# Editing a minibinder against an HPt domain-containing protein

The target was an HPt domain-containing protein from Cytophagales.

Target sequence: MLQLTNINYQMVLEMAEGEKDFEIELLEAIVNSVIDLRNKYVEGILGQNEEMIMQARHKIKPTLSLFGLEKLSSVIEEGKIILGENNMIGPETDRHKTEFIEAVEDLIEEINQIDK

Starting binder: DRDRADRALLRIARRYGIDDASADFDLLKRFAAAFFDDDDDAWEVLRDEPFRGGGNRRVTVVFFLFLNEFDFRADLRRRR

Structure prediction before any mutation:
């Protein structure tokens, strides 16, 4: 059994209902969604664009919950506090940005290890 | 922008056998309304429903695929 820590693979399998082509489609959609999230989230921080970050968080909510992306969800929740308290600048914001990028990249790498 | 979302939702729904007269499509529209209204409480209910009924699972997946394909950047009004 594949041991994954960034994604609940069982939830992916349940949503795909045993259809391998559908499973592949879901995994690709998850990767596309988190790449879009990464780009908009980081761009939003660098530009101090609160609306862009809020829209990115809003768009990713279903993906986080449907597929059990608990690590990424936790980092995003911390970001609500960190980015708000620091006005998206400074060393705590930089640390959060690094943790966020790492969480996204770890997820993508883990999904890429799933045998298709 | 709502019209583009509605058209995209129906296009995806039809790919999975959900037509615009069905109860499943009515449910999809409620998912979309909750999403565009930023209603976190409604979304939490929707997140839990796939494990209670098979029909809700298919609707939930179709909604996820709609969100993945819906391009906010191609909306009628550009962000800038």
């Amino acid at each position: 059994m594949l041991q994954l820590t960034n994604i609940n693979y069982q939830m992916v399998l349940e949503m795909a209902e045993g259809e391998k082509d559908f499973e592949i489609e879901l995994l690709e959609a998850i990767v596309n969604s988190v790449i879009d999230l990464r780009n908009k989230y980081v761009e939003g921080i660098l530009g101090q664009n609160e609306e862009m970050i809020m829209q990115a968080r809003h768009k990713i909510k279903p993906t986080l919950s449907l597929f059990g992306l608990e690590k990424l969800s936790s980092v995003i929740e911390e970001g609500k506090i960190i980015l708000g308290e620091n006005n998206m600048i400074g060393p705590e914001t930089d640390r959060h940005k690094t943790e966020f990028i790492e969480a996204v990249e770890d997820l993508i790498e883990e999904i890429n290890q799933i045998d298709k | 922008d709502r019209d583009r979302a509605d058209r995209a939702l129906l296009r995806i729904a039809r790919r999975y056998g959900i037509d615009d007269a069905s109860a499943d499509f009515d449910l999809l529209k409620r998912f979309a309304a909750a999403f565009f209204d930023d209603d976190d409480d409604a979304w939490e209910v929707l997140r839990d429903e796939p494990f209670r009924g098979g029909g809700n699972r298919r609707v939930t997946v179709v909604f996820f695929l709609f969100l993945n394909e819906f391009d906010f950047r191609a909306d009628l009004r550009r962000r800038r």

All structures here were computer models, and all effects on binding were predicted rather than measured.

## 1. L65M and F72L

The predicted effect of L65M and F72L was to improve binding over the starting design. On the binder's fourth helix, L65 had rested against target F22 and L26. Methionine kept L26 and reached E25 and A29, so its longer, flexible chain may have suited that stretch of target helix. Binder loop position 72 lay against target K59 both before and after. Neither edit was tested alone, and both were carried forward in the current lead.

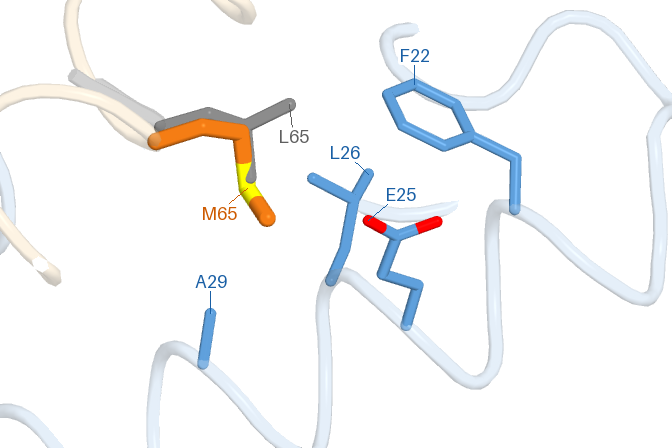
L65M beside target F22, E25, L26 and A29, with the old side chain in gray, the new one in orange and target residues in blue. Each close-up shows one of several predicted models, with close polar atoms joined by dashes; the description keeps to bonds found in a majority of the models.

## 2. F35I and L72Y

The F35I and L72Y variant was expected to bind far less strongly than the current lead. On binder helix 2, F35 had covered target H58, K59 and P62 and made a backbone hydrogen bond to H58, while binder L72 also met K59. The variant could not be placed reliably on the target. Losing the broad ring at 35 or crowding K59 with tyrosine were both possible causes.

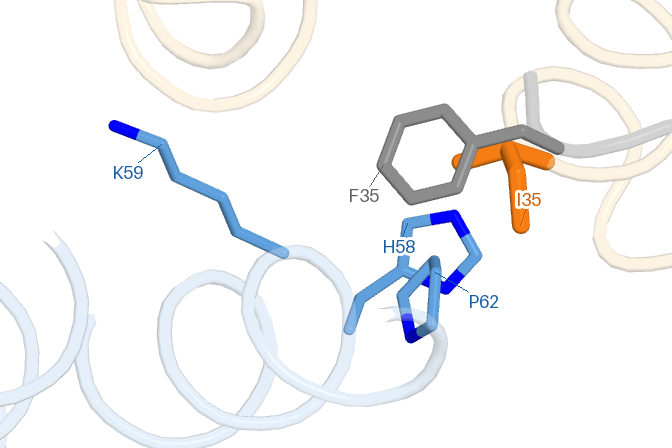
F35I with target H58, K59 and P62.

## 3. M65W and N68Q

With M65W and N68Q, predicted affinity decreased. On binder helix 4, tryptophan kept target E25 and L26 but exchanged A29 for F22. Glutamine, like the asparagine before it, touched target A29 and hydrogen-bonded to S33, but it lacked the bond to the A29 backbone. Binder Y16 also lost its hydrogen bond to target E25. Enlarging neighbors on one helix face may have disturbed the fit.

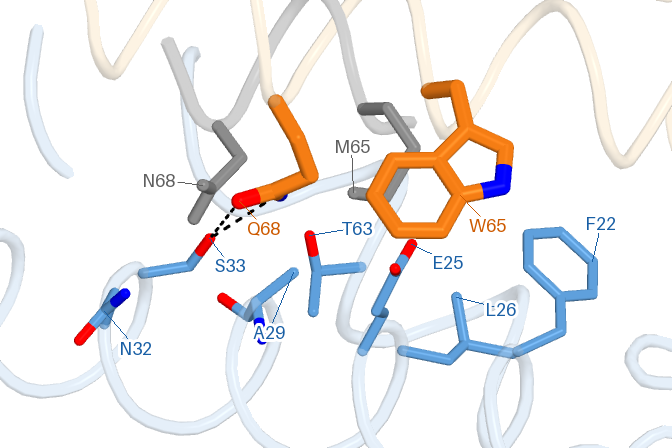
M65W and N68Q with target residues including F22, E25, L26, A29 and S33.

## 4. M65N and R73D

Next came M65N and R73D: computed binding deteriorated against the current lead. Short, polar asparagine only grazed target E25, giving up methionine's contacts with L26 and A29. Binder loop residue R73 had sat near the similarly positive target K40, but aspartate found no lasting partner there. Any relief from repulsion was probably outweighed by the lost nonpolar packing.

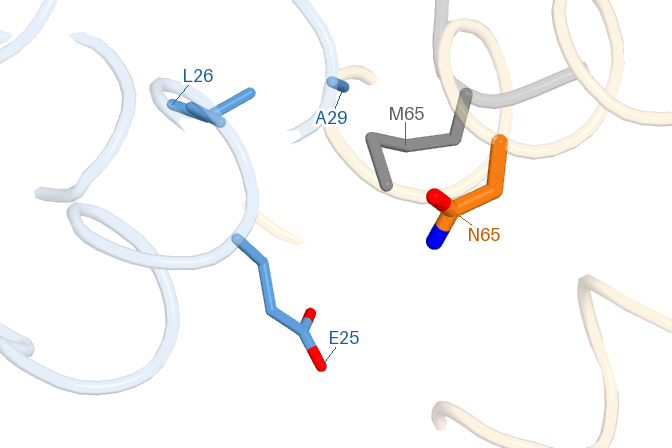
M65N with target E25, L26 and A29.

## 5. V61I and N68I

The V61I and N68I variant was predicted to bind less avidly than the current lead. On binder helix 4, V61 had nestled against target M15, F22 and L26, and N68 had hydrogen-bonded to target S33 and the A29 backbone. Isoleucine added bulk at 61 and replaced a polar amide with a branched hydrocarbon at 68. The modelled complex was too uncertain to show which mattered.

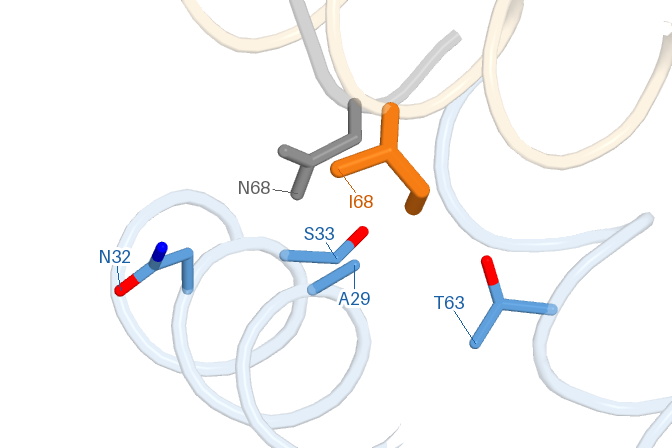
N68I with target A29, N32, S33 and T63.

## 6. Y16N and L76F

The Y16N and L76F variant was expected to bind about as strongly as the current lead, which stayed in place. On binder helix 1, Y16 had leaned on target F22 and E25 and hydrogen-bonded to the latter, while loop residue L76 had touched target Q55. Neither replacement held a steady contact. Gains elsewhere, including a hydrogen bond from binder W43 to target S65, may have compensated.

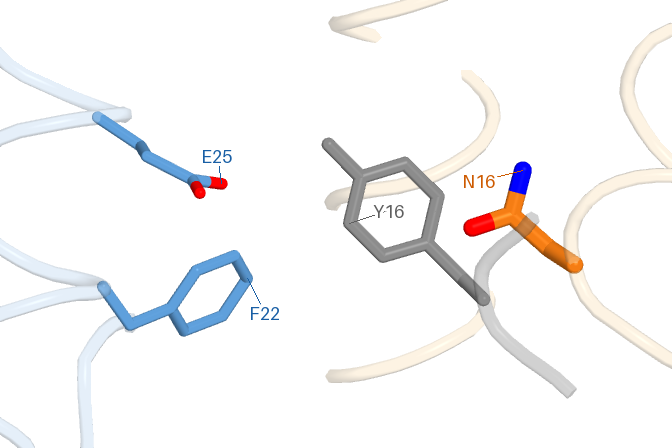
Y16N with target F22 and E25.

## 7. W43L, T60L, V61A and F64L

After W43L, T60L, V61A and F64L, predicted affinity held, and the edits were not kept. On binder helix 3, L43 lost tryptophan's contact with target P62. On helix 4, L60 reached target M15 as well as L66, and the smaller A61 retained all of valine's partners. Binder L64 kept target F67 but traded L26, A29, I30 and T63 for P62 and L66. The nonpolar packing seemed to have been redistributed at little net cost.

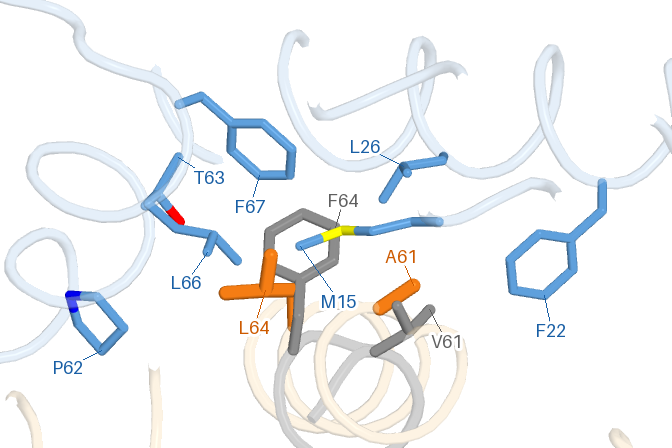
F64L and V61A with target M15, F22, L26, P62, T63, L66 and F67.

## 8. R57G, L67V, N68D and R80F

This trial combined R57G, L67V, N68D and R80F: computed binding fell far below the current lead's, and no dependable bound structure emerged. On binder helix 4, R57 had formed a salt bridge with target E17, L67 had covered target P62, and N68 had bonded to target A29 and S33. The binder's terminal R80 had only brushed target E51. Glycine, valine and aspartate all favor helices less than the residues they replaced or remain poor helix formers, so a less stable helix may have added to any lost contacts.

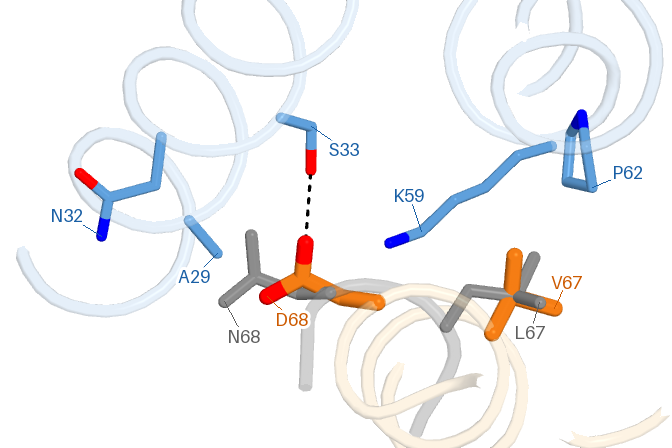
N68D and L67V with target A29, N32, S33, K59 and P62.

## 9. F64M and L67A

The F64M and L67A variant was predicted to bind far less avidly than the current lead. On binder helix 4, the F64 ring had sat among target L26, A29, I30, T63 and F67, with L67 nearby against target P62. The variant's position on the target was uncertain, but trimming both side chains plausibly left this largely nonpolar surface underfilled.

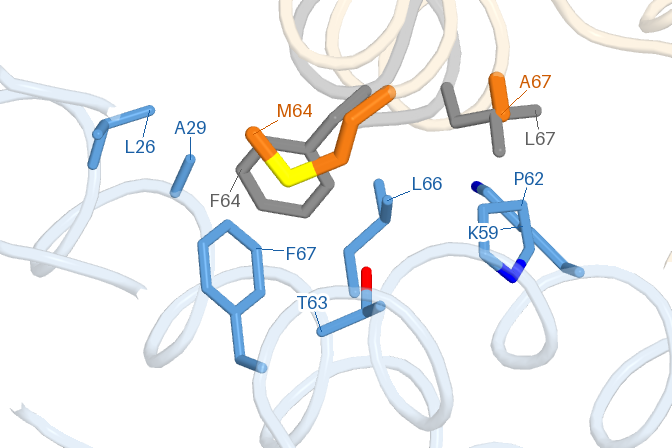
F64M and L67A with target residues including L26, A29, P62, T63 and F67.

## 10. Y16L and V61I

The modelled effect of Y16L and V61I was to reduce binding relative to the current lead. Leucine lost tyrosine's hold on target F22 and E25. Isoleucine kept valine's partners, target M15, F22 and L26, but farther along the helix binder F64 lost target L26, and binder M65 and N68 stopped packing against target A29. Extra bulk at 61 may have propped the helix away, although Y16L could have contributed.

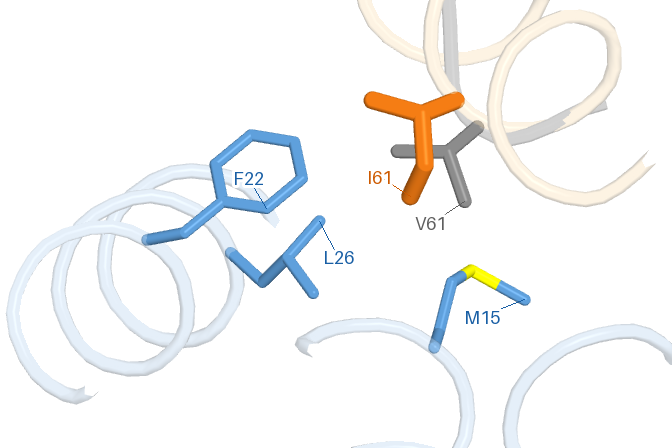
V61I with target M15, F22 and L26.

## 11. Y16Q and F64W

The Y16Q and F64W variant was expected to bind much less strongly than the current lead. No trustworthy arrangement of the complex was found. Since losing binder Y16 had been tolerated in trial 6, suspicion fell on tryptophan, which may have been too large for the space among target L26, A29, I30, T63 and F67. The paired edits left that unproven.

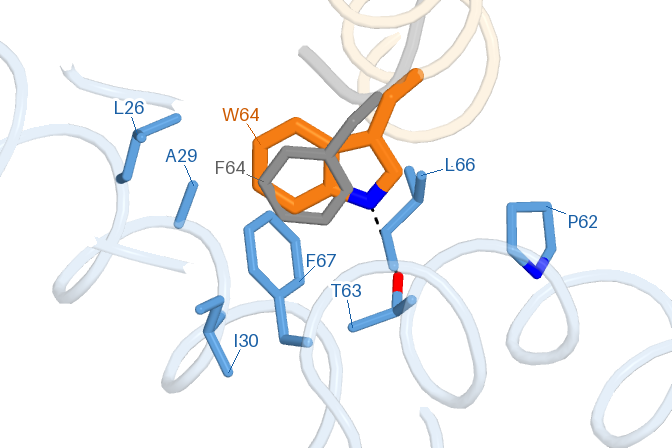
F64W with target residues including L26, A29, I30, T63 and F67.

## 12. W43M and N68I

As a result of W43M and N68I, predicted affinity dropped. The edits removed the binder ring that had rested on target P62 and the amide that had bonded to target A29 and S33. Where the new side chains would sit remained unresolved, so the contacts could not settle the cause.

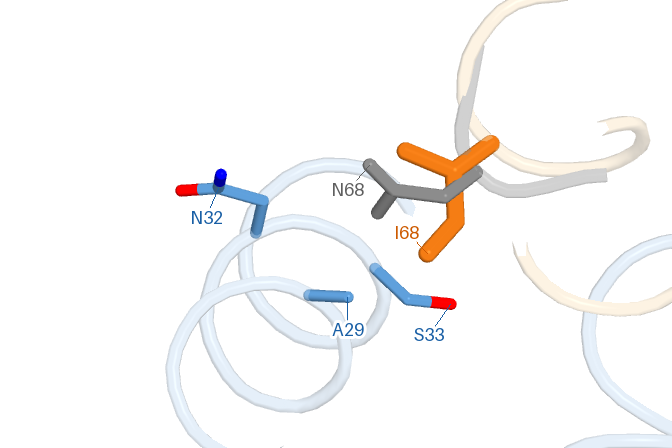
N68I with target A29, N32 and S33.

## 13. D38E and N68I

Here D38E accompanied N68I: modelled binding worsened against the current lead. In a binder loop, glutamate at 38 still touched target H58 but lost aspartate's salt bridge to K61, a reminder that keeping a charge need not preserve its geometry. Binder I68 lay against target A29 and S33 without hydrogen bonds. N68I had now fared worse with three different partners, suggesting that its branched bulk fitted poorly.

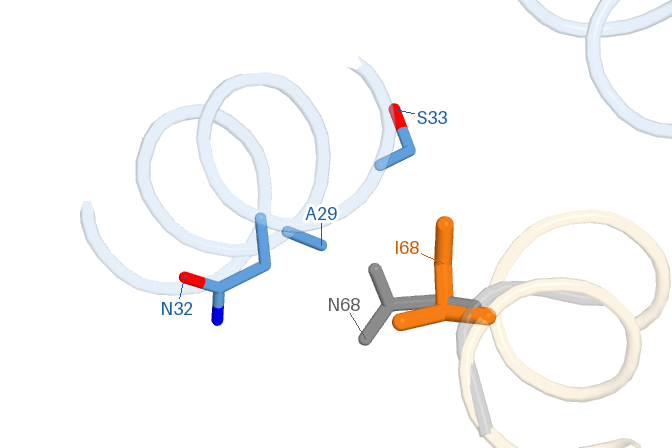
N68I beside target A29, N32 and S33.

## 14. F51W and V61G

The F51W and V61G variant was predicted to bind more avidly, and it became the current lead. On binder helix 3, F51 had only skimmed target E14. Tryptophan spread across M11, E14 and M15 and hydrogen-bonded to E14, consistent with its larger ring system and NH donor. Glycine at 61 made only faint contact with target M15, F22 and L26.

Elsewhere, binder R57 lost its salt bridge to target E17, while binder W43 gained a hydrogen bond to target S65 and binder R58 a backbone one to E17. Shrinking position 61 may have made room for tryptophan around target M15, though neither edit was tested separately.

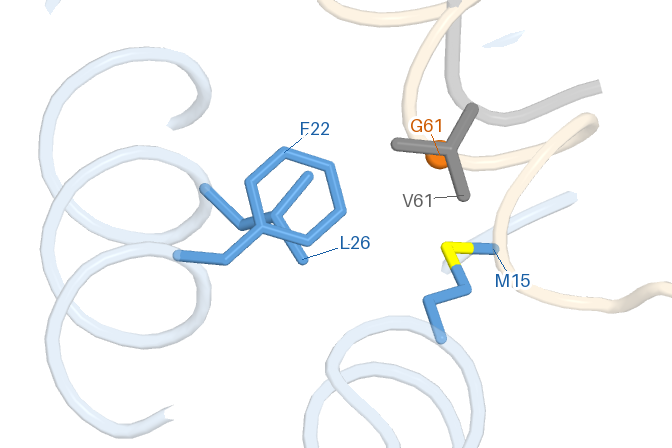
V61G with target M15, F22 and L26.

## 15. D6E, V62I, N68A and L76F

The computed effect of D6E, V62I, N68A and L76F was to improve binding, and all four joined the current lead. Binder position 6, on helix 1, still had no steady target contact, and 62, on helix 4, still just brushed target F22. Alanine at 68 gave up the hydrogen bond to target S33 and sat lightly against A29, S33 and K59. In the binder's closing loop, F76 settled against target H58, and D71 gained a salt bridge to target K40.

L76F had found no steady partner in trial 6, so its contact seemed to depend on context. Perhaps the small residue at 68 let the loop approach differently.

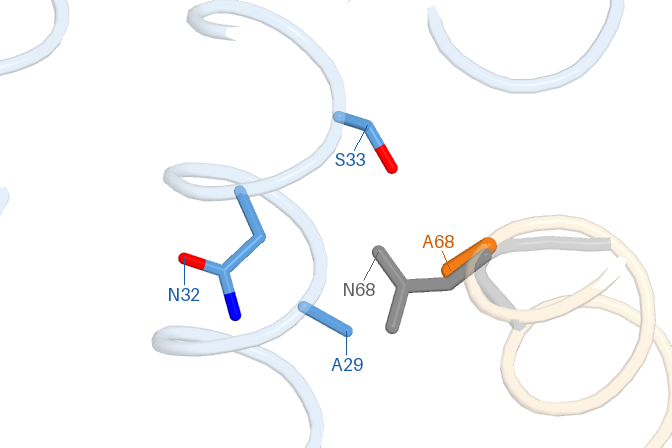
N68A with target A29, N32 and S33.

## 16. I62V, D71A, F76K and R80L

The I62V, D71A, F76K and R80L variant was expected to bind far less strongly than the current lead. Binder V62 pressed against target F22, but A71 lost the salt bridge to target K40, K76 left target H58, and L80 lost a glancing contact with target M54. Even the unedited binder F35 let go of target H58 and K59. Stripping the loop of its contacts may have shifted the binder as a whole.

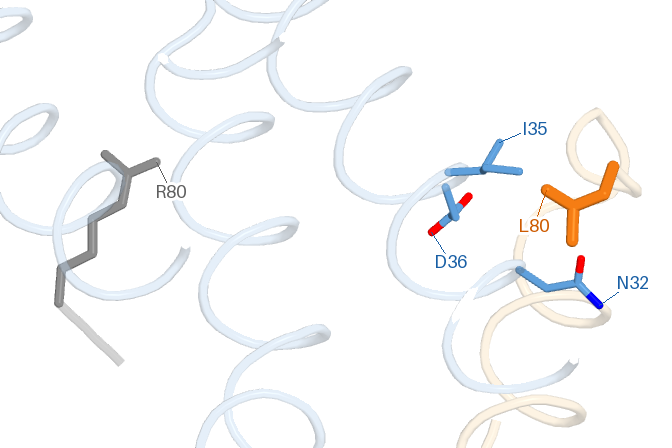
R80L with target N32, I35 and D36, with the old binder superimposed on the new pose.

## The final design

The best design came from trial 15 and was predicted to bind far better than the start, with a confidently modelled interface. It carried D6E, F51W, V61G, V62I, L65M, N68A, F72L and L76F.

Final binder: DRDRAERALLRIARRYGIDDASADFDLLKRFAAAFFDDDDDAWEVLRDEPWRGGGNRRVTGIFFMFLAEFDLRADFRRRR

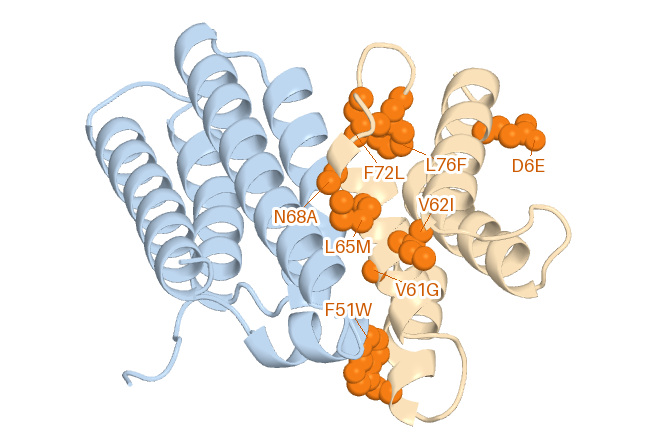
The whole final complex, with the target in pale blue, the binder in pale orange and side chains that differ from the start as orange spheres.

## What this target wants from a binder

The predictions favored a nonpolar face on binder helix 4: F64 against target A29, I30, T63 and F67, flexible M65 along target F22, E25, L26 and A29, and L67 over target K59 and P62. Around it they favored aromatic rings, with binder W51 on target M11, E14 and M15, and binder F35 and F76 at target H58. Binder aspartates met the target's lysines, D38 and D40 pairing with K61 and D71 with K40. Binder Y16 and W43 added packing and hydrogen bonds, though each was replaceable in one combination.

Small residues did best at binder positions 61 and 68, where glycine and alanine prevailed. The predictions disfavored variants with isoleucine at either site, glutamine or aspartate at 68, tryptophan at 64 or 65, or asparagine at 65. They also disfavored trimming 64 and 67 together, and the combinations that removed the ring at 35 or the loop contacts at 71 and 76. Because edits always came in groups, each single-position preference remained an inference.